# Nanobody design review: a DUF2564 family protein

The target was a DUF2564 family protein from Paenibacillus sedimenti.

Target sequence: MTHQDSSWQSQNPVSSAQNSVDNVHNAVSHAMTHPTPQTIQEAQNAITQAERAIAQAKAHHDQPAVQQAQDSLNQEKSRLQSIQ

Starting nanobody, numbered sequentially along the chain: DVQLVESGGGSVQAGGSLRLSCAASGRTSSIRLMAWFRQAPGKEREFVVAILLKSGKTSYADSVKGRFTISVDNAKDTVYLQMNSLKPEDTAVYYCAAFALRRGSGFLTDYWGLGTQVTVSS

In silico complex, binder last:
């Protein structure tokens, strides 16, 4: 809600990566239920954003949490590929 | 890369039927999803129907559900749109779209036909 919360999120790259992977899960699940060009494109966009967030998180040397996010993202990419 | 040629458009009275065809050529083995969109004058292009070629699963816009049917032939290089119970509101240019895997990527890119006019009169 508040702009103050948005300005502080740049200091939590692992949390941003985890949230981005959650967004991928939701978008991929939607595309699997209702596969249209739009739902598939939204899933692809979410994947791209999660890849960027994971790359930023790797710069902070939090390897176990970042690896978990990467593994989860890889699982979601496979789920999307299964309907293509 | 992929070329799409639509046919079957025309004029019909409300309540009538038309069947559109879309023939794909080129890198057709990379196509994963085929779709129809439409655009009426002064309106944004809107989604009509899509089919996943792997499973045959379809998704229809609410406005056409029950009236339009998408199908694919055995070669999956041609998609059809059977349009029944046509209404004046269905008047539009209908576009065929193919969504194909980019080389070395799990992401799709889109290809479009030039469109075919459908006119439904009262």
């Amino acid at each position: 809600m508040t702009h103050q919360d948005s300005s502080w999120q740049s200091q939590n790259p692992v949390s941003s990566a985890q949230n981005s992977v959650d967004n991928v899960h939701n978008a991929v699940s939607h595309a699997m239920t209702h596969p249209t060009p739009q739902t598939i494109q939204e899933a692809q966009n979410a994947i791209t954003q999660a890849e960027r967030a994971i790359a930023q998180a790797k710069a902070h040397h939090d390897q176990p949490a970042v690896q978990q996010a990467q593994d989860s993202l890889n699982q979601e990419k496979s789920r999307l590929q299964s309907i293509q | 890369d992929v070329q799409l040629v639509e046919s079957g458009g025309g004029s019909v009275q409300a309540g009538g039927s038309l069947r559109l065809s879309c023939a794909a050529s080129g890198r057709t083995s990379s196509i994963r999803l085929m779709a129809w969109f439409r655009q009426a004058p002064g309106k944004e292009r809107e989604f009509v129907v899509a089919i996943l070629l792997k499973s045959g699963k379809t998704s229809y816009a609410d406005s056409v559900k029950g009236r339009f049917t998408i199908s694919v032939d055995n070669a999956k290089d041609t998609v059809y749109l059977q349009m029944n119970s046509l209404k004046p509101e269905d008047t539009a240019v209908y576009y065929c779209a193919a969504f194909a895997l980019r080389r070395g990527s799990g992401f799709l890119t889109d290809y479009w036909g030039l469109g075919t006019q459908v006119t439904v009169s009262s």

Nothing was measured in a laboratory: every structure and every outcome was a computed prediction.

## 1. S59G

Binder S59, in CDR2, hydrogen-bonded to the backbone of target P35. The S59G mutant was predicted to be a far looser binder than its parent, the starting design, and was dropped. It could not be placed reliably on the target. Glycine has no hydroxyl, so loss of the hydrogen bond was a likely cause.

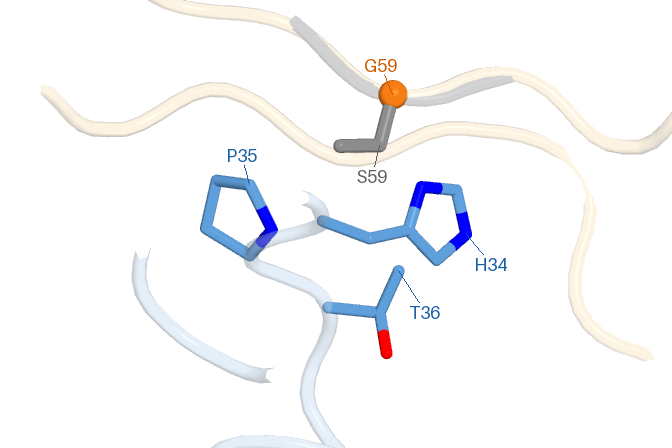
S59G laid onto the parent's pose, with the old residue gray, the new one orange and target H34, P35 and T36 blue. Each close-up shows one of several predicted models, with close polar atoms joined by dashes; the text counts only contacts that most of the models share.

## 2. S59L+L108N

Binder S59 bonded to the target P35 backbone, while L108 in CDR3 lay against target Q84. Grafting S59L+L108N onto the parent greatly loosened its predicted grip, and the parent was retained. No dependable binding mode emerged. One substitution removed a hydroxyl and the other a hydrophobic side chain, and their effects could not be separated.

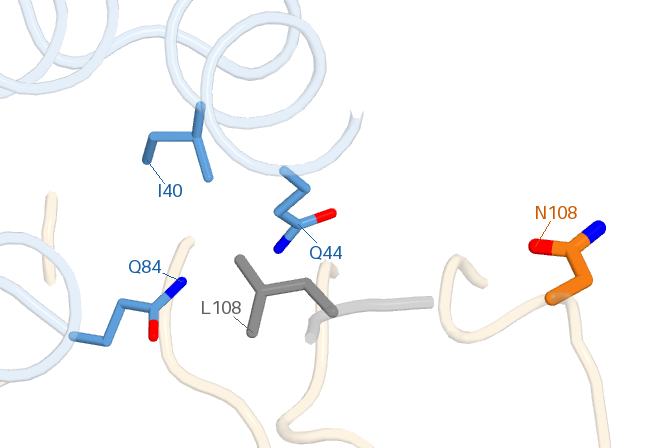
L108N laid onto the parent's pose, with target I40, Q44 and Q84.

## 3. R102Q

Binder R102, in CDR3, had no consistent contact with the target. In silico, R102Q raised the expected affinity, and this mutant became the parent. Q102 made no lasting contact either, so the interface contacts did not explain the gain.

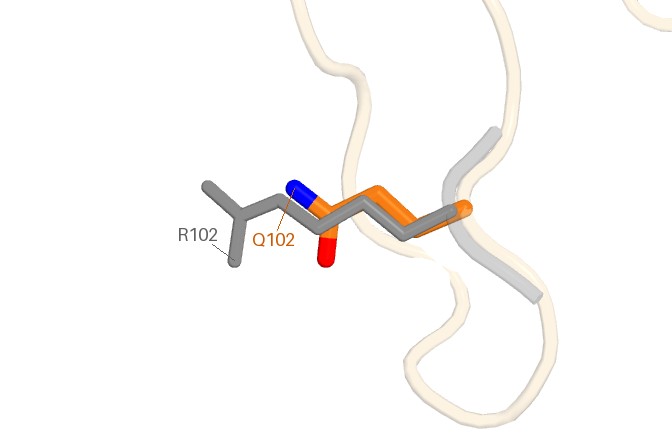
R102Q, with no target residue near enough to be drawn.

## 4. F107Y

Binder F107, in CDR3, rested on Q44 and I47 of a target helix. With F107Y, the direction of predicted binding was sharply downward, and the substitution was discarded. The mutant's position on the target was uncertain. Tyrosine adds only a hydroxyl, which suggested that a longer, more polar ring fitted this patch poorly.

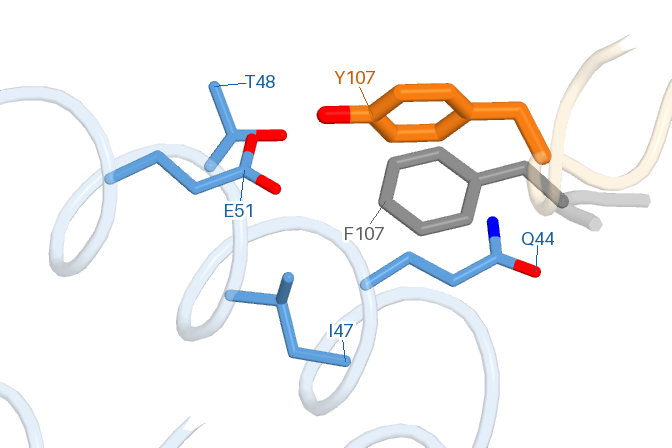
F107Y superimposed on the parent's pose, with target Q44, I47, T48 and E51.

## 5. L52Q+S59V

In the binder's CDR2, L52 touched target P35 and I83, and S59 bonded to the P35 backbone. The L52Q+S59V mutant was modelled as a much weaker binder than the parent and was set aside. It had no reliable pose. Glutamine brought a polar group to a hydrophobic contact and valine lacked serine's hydroxyl, so either could have been responsible.

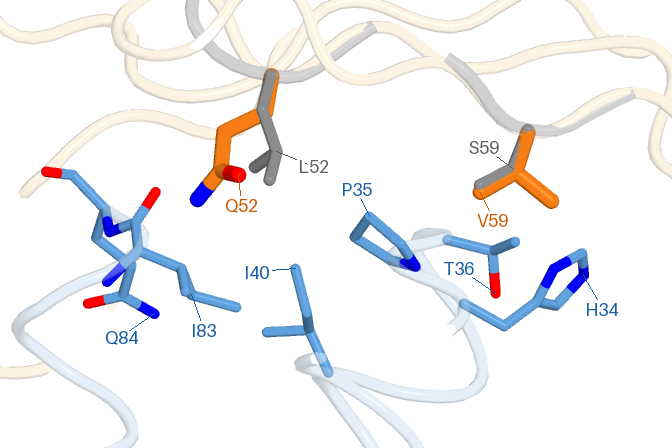
L52Q+S59V laid onto the parent's pose, with target residues including P35, I40 and I83.

## 6. S59R

S59R replaced the small binder side chain that bonded to the target P35 backbone. Adding it to the parent severely weakened the computed grip, and it was not kept. No convincing complex was obtained. Arginine can donate hydrogen bonds, but was probably too long to do so from where serine sat.

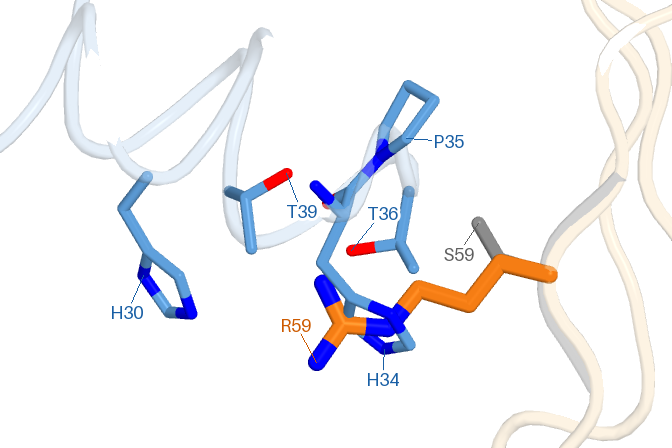
S59R overlaid on the parent's pose, with target H30, H34, P35, T36 and T39.

## 7. A50W+S59T

Binder A50, in CDR2, only grazed target P35 and P37, while S59 bonded to the P35 backbone. In silico, A50W+S59T lowered affinity by a wide margin, leaving the parent in place. The binding geometry was unresolved. Tryptophan may have overfilled a small space, or threonine's extra methyl may have misaligned the hydroxyl that it preserved.

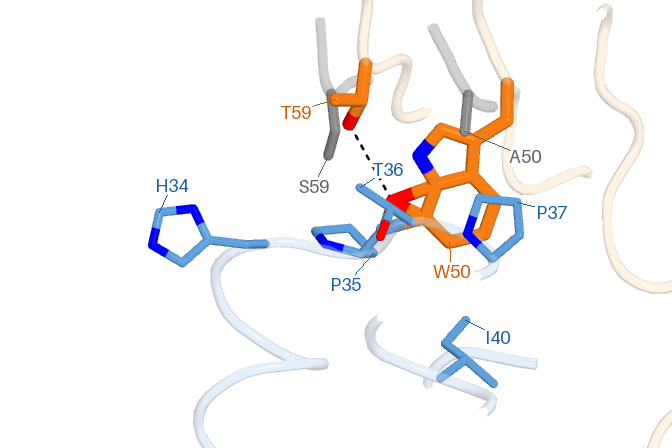
A50W+S59T, with target H34, P35, T36, P37 and I40.

## 8. L33M

Binder L33, in CDR1, sat against target P37. Predicted binding moved upward with L33M, which joined R102Q in the parent. M33 kept the P37 contact and also reached target T36 and I40. Its longer, unbranched side chain probably followed this surface more closely while remaining hydrophobic.

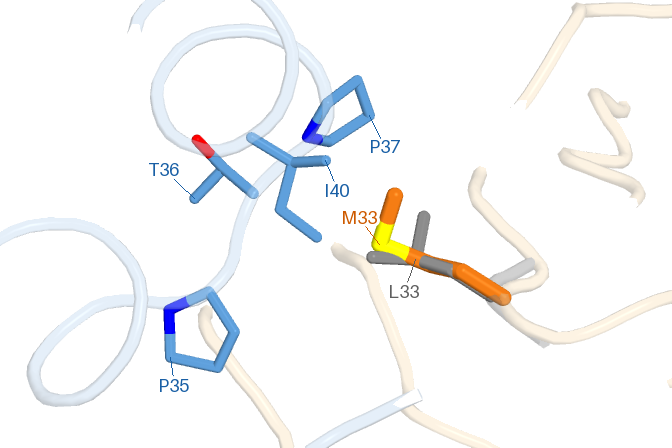
L33M, with target P35, T36, P37 and I40.

## 9. K54G

Binder K54, in CDR2, hydrogen-bonded to the backbone of target S82 and leaned on Q84. The K54G mutant was predicted to bind far more loosely than the parent and was dropped. It could not be positioned with confidence. Removing the side chain probably released a hold on the target's C-terminal end, and glycine may also have made the loop more mobile.

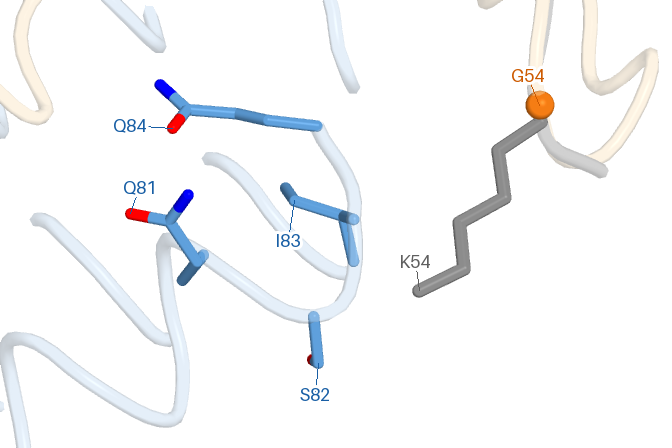
K54G, with target Q81, S82, I83 and Q84.

## 10. L108R

In this parent, binder L108 touched target Q84 and used its own backbone to hydrogen-bond to target Q44. Grafting on L108R greatly loosened the modelled grip, so leucine stayed. R108 lay against target P37 instead, and neighbouring binder F107 lost its contacts with target Q44 and I47. The long, charged side chain appeared to shift this part of CDR3 away from the helix.

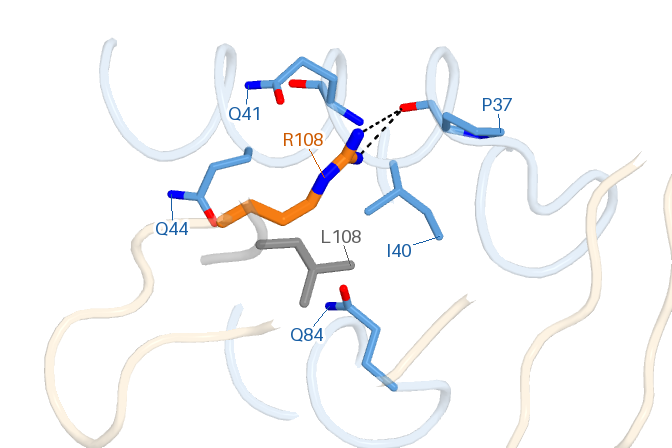
L108R, with target P37, I40, Q41, Q44 and Q84.

## 11. F107Y

Binder F107 still contacted target Q44 and I47 in the parent that now carried M33. In this background, F107Y lowered the computed affinity and was not adopted. Y107 kept the Q44 contact and hydrogen-bonded to target T48, but left I47. Binder L108 also lost its bond to target Q44 and its contact with Q84. The new hydrogen bond apparently did not repay the interactions it displaced.

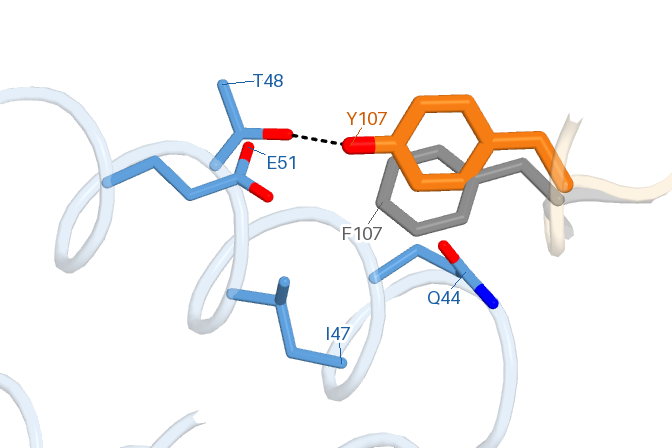
F107Y, with target Q44, I47, T48 and E51.

## 12. S59L+L108H

Binder S59 bonded to the target P35 backbone, and binder L108 engaged target Q44 and Q84. For S59L+L108H, predicted binding went steeply downward, and the parent was unchanged. No trustworthy pose was found. Leucine could not supply serine's hydrogen bond, and histidine changed both shape and polarity at 108, but neither effect was isolated.

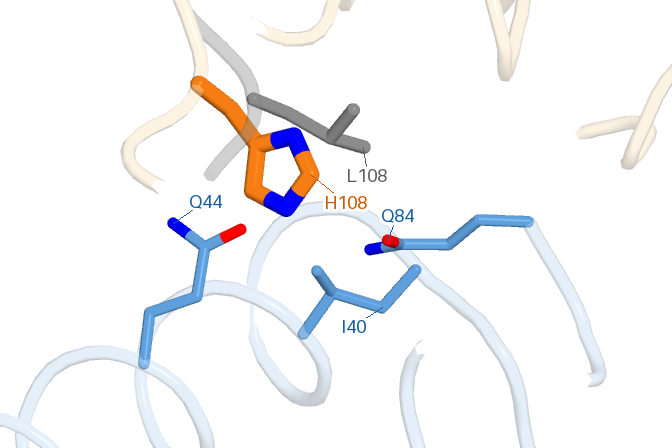
L108H laid onto the parent's pose, with target I40, Q44 and Q84.

## 13. S59Q+G106E

Binder S59 held the target P35 backbone, while G106 in CDR3 just brushed target Q84. The S59Q+G106E mutant was computed to be a far looser binder than the parent and was discarded. Its placement was unreliable. Glutamine may have been too long to reproduce serine's bond, or glutamate may have disturbed a turn that needed glycine.

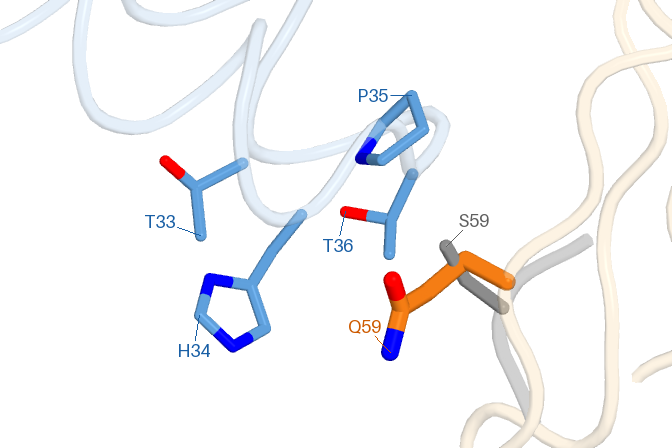
S59Q, with target T33, H34, P35 and T36.

## 14. L108V

Binder L108 lay on target Q84, with its backbone bonded to target Q44. Introducing L108V sharply weakened the predicted grip, and the parent was kept. The mutant had no well-defined pose. Valine is hydrophobic too, but shorter and branched nearer the backbone, so leucine's reach and shape probably mattered.

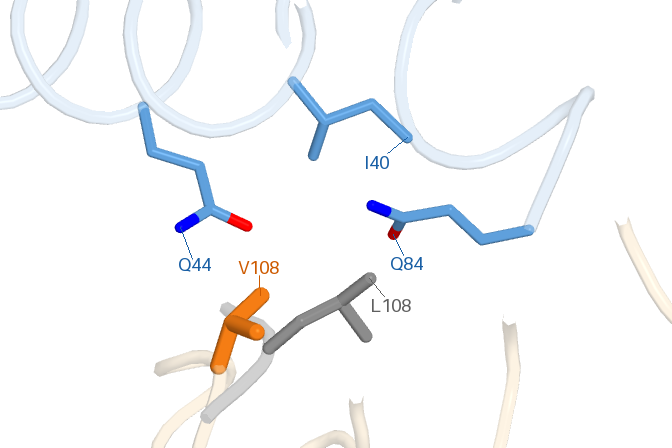
L108V superimposed on the parent's pose, with target I40, Q44 and Q84.

## 15. L52F

Binder L52 bridged target P35 and I83. In silico, L52F greatly lowered affinity and was rejected. F52 kept both contacts and added target I40 and Q84, while binder A50 settled against target P37. However, binder M33 lost target T36, and binder K54 lost both its bond to target S82 and its contact with Q84. The larger ring seemed to gain its contacts at its neighbours' expense.

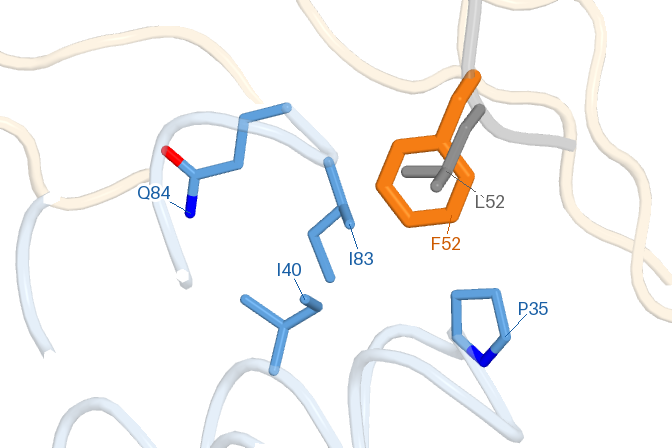
L52F, with target P35, I40, I83 and Q84.

## 16. K57R+D110P

Binder K57, in CDR2, hydrogen-bonded to the backbone of target M32 and T33 and touched P35. D110, in CDR3, had no persistent target contact. The predicted direction for K57R+D110P was upward, and both substitutions entered the parent.

R57 made the same contacts as lysine, and P110 made no steady ones, so the contacts left the gain unexplained. Arginine might have offered better bonding geometry, or proline might have stiffened CDR3, but neither was tested alone.

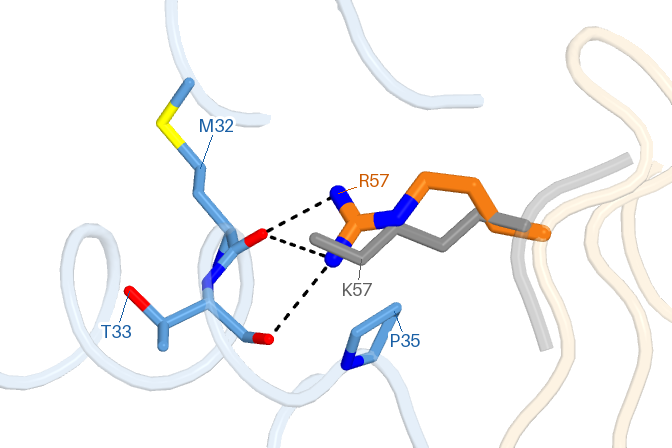
K57R, with target M32, T33 and P35.

## 17. A50V+F99R

Binder A50 and the CDR3 residue F99 both rested against target P37 in this parent. The A50V+F99R mutant was predicted to bind much more weakly and was dropped. No reliable complex emerged. Arginine put a charge where an aromatic ring had met the nonpolar proline, and valine added bulk by the same residue. Either or both may have hurt.

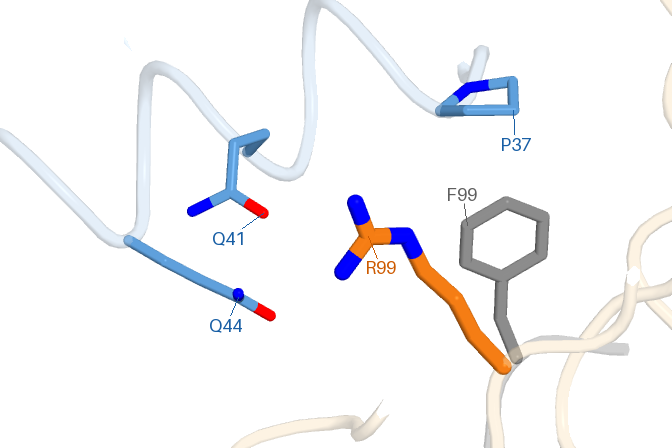
F99R overlaid on the parent's pose, with target P37, Q41 and Q44.

## 18. A50V+R57H

Binder A50 touched target P37, while binder R57 bonded to the target M32 and T33 backbone and lay against P35. Grafting A50V+R57H onto the parent loosened its modelled grip, and neither substitution was kept.

V50 still touched P37 and H57 still touched P35, but the bonds to M32 and T33 were gone. Binder S59 also lost its bond to target P35, and binder M33 its contact with target T36. Histidine was probably too short to reach the backbone, although crowding by valine could have contributed.

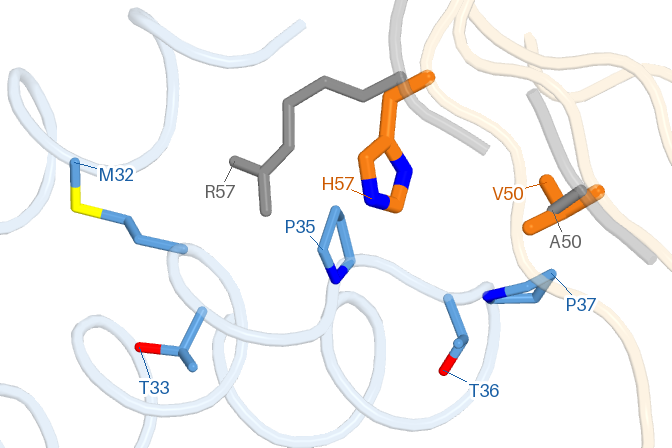
A50V+R57H, with target M32, T33, P35, T36 and P37.

## 19. R57K+F107Y

Binder R57 engaged target M32, T33 and P35, and binder F107 covered target Q44 and I47. In silico, R57K+F107Y lowered the expected affinity, and the parent stood.

K57 touched target T33 and P35 without the backbone bonds, and binder M33 and S59 gained packing against P35. Y107 contacted target Q41, Q44 and N45 and hydrogen-bonded to N45 and T48, but left I47. Binder L108 again lost target Q44 and Q84. The resemblance to mutant 11 suggested that tyrosine had repositioned CDR3, though the return to lysine may also have carried a cost.

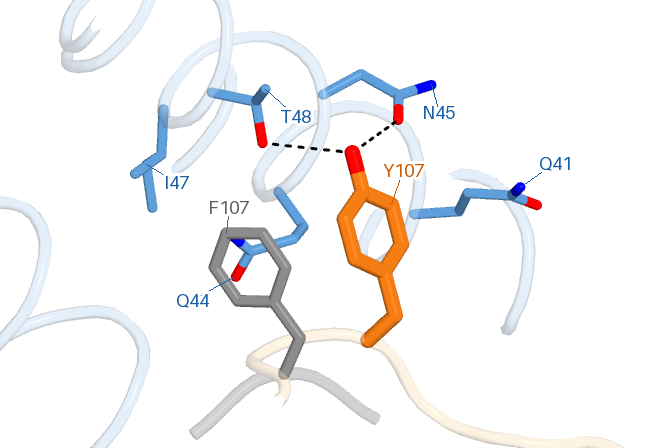
F107Y, with target Q41, Q44, N45, I47 and T48.

## Final design

The best design was mutant 16, which carried L33M+K57R+R102Q+D110P. It was predicted to bind far better than the starting nanobody, and its interface was modelled with confidence.

Final sequence: DVQLVESGGGSVQAGGSLRLSCAASGRTSSIRMMAWFRQAPGKEREFVVAILLKSGRTSYADSVKGRFTISVDNAKDTVYLQMNSLKPEDTAVYYCAAFALQRGSGFLTPYWGLGTQVTVSS

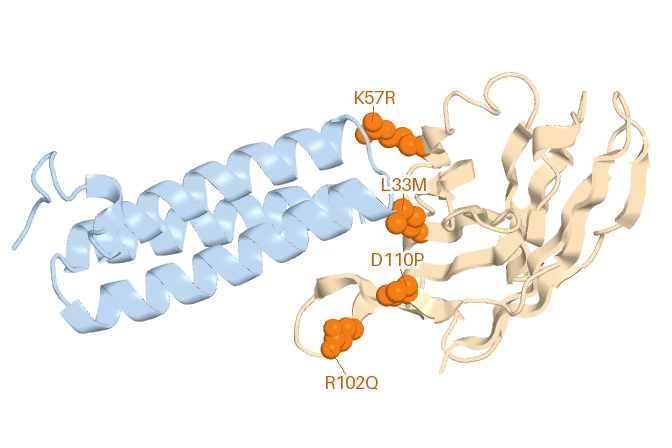
The whole final complex, with the target pale blue, the binder pale orange and the side chains that differ from the start as orange spheres.

## What this target wanted from a binder

The predictions favored a hydrophobic surround for target P37, built from binder M33, A50, F99 and the framework residues F37 and F47. Methionine outperformed leucine at 33, extending to target T36 and I40. Larger residues at 50 and arginine at 99 appeared only in unfavorable pairs, so their individual costs remained unknown.

Exposed target backbone was best met by hydrogen-bond donors of suitable length: binder S59 for target P35, K54 for target S82, and R57 for target M32 and T33, where lysine also bonded. Every mutant that replaced S59 was predicted to be far worse, although only glycine and arginine were tested alone.

Elsewhere, the predictions favored closely fitted nonpolar side chains: binder L52 against target P35 and I83, F107 against target Q44 and I47, and L108 against target Q84, which binder R32 also touched. Away from the contacts, they supported keeping Q102, and P110 as part of its pair with R57.

They argued against glycine at binder position 54, phenylalanine at 52, tyrosine at 107, and valine or arginine at 108. Extra contacts did not improve predicted binding when neighbouring residues lost theirs.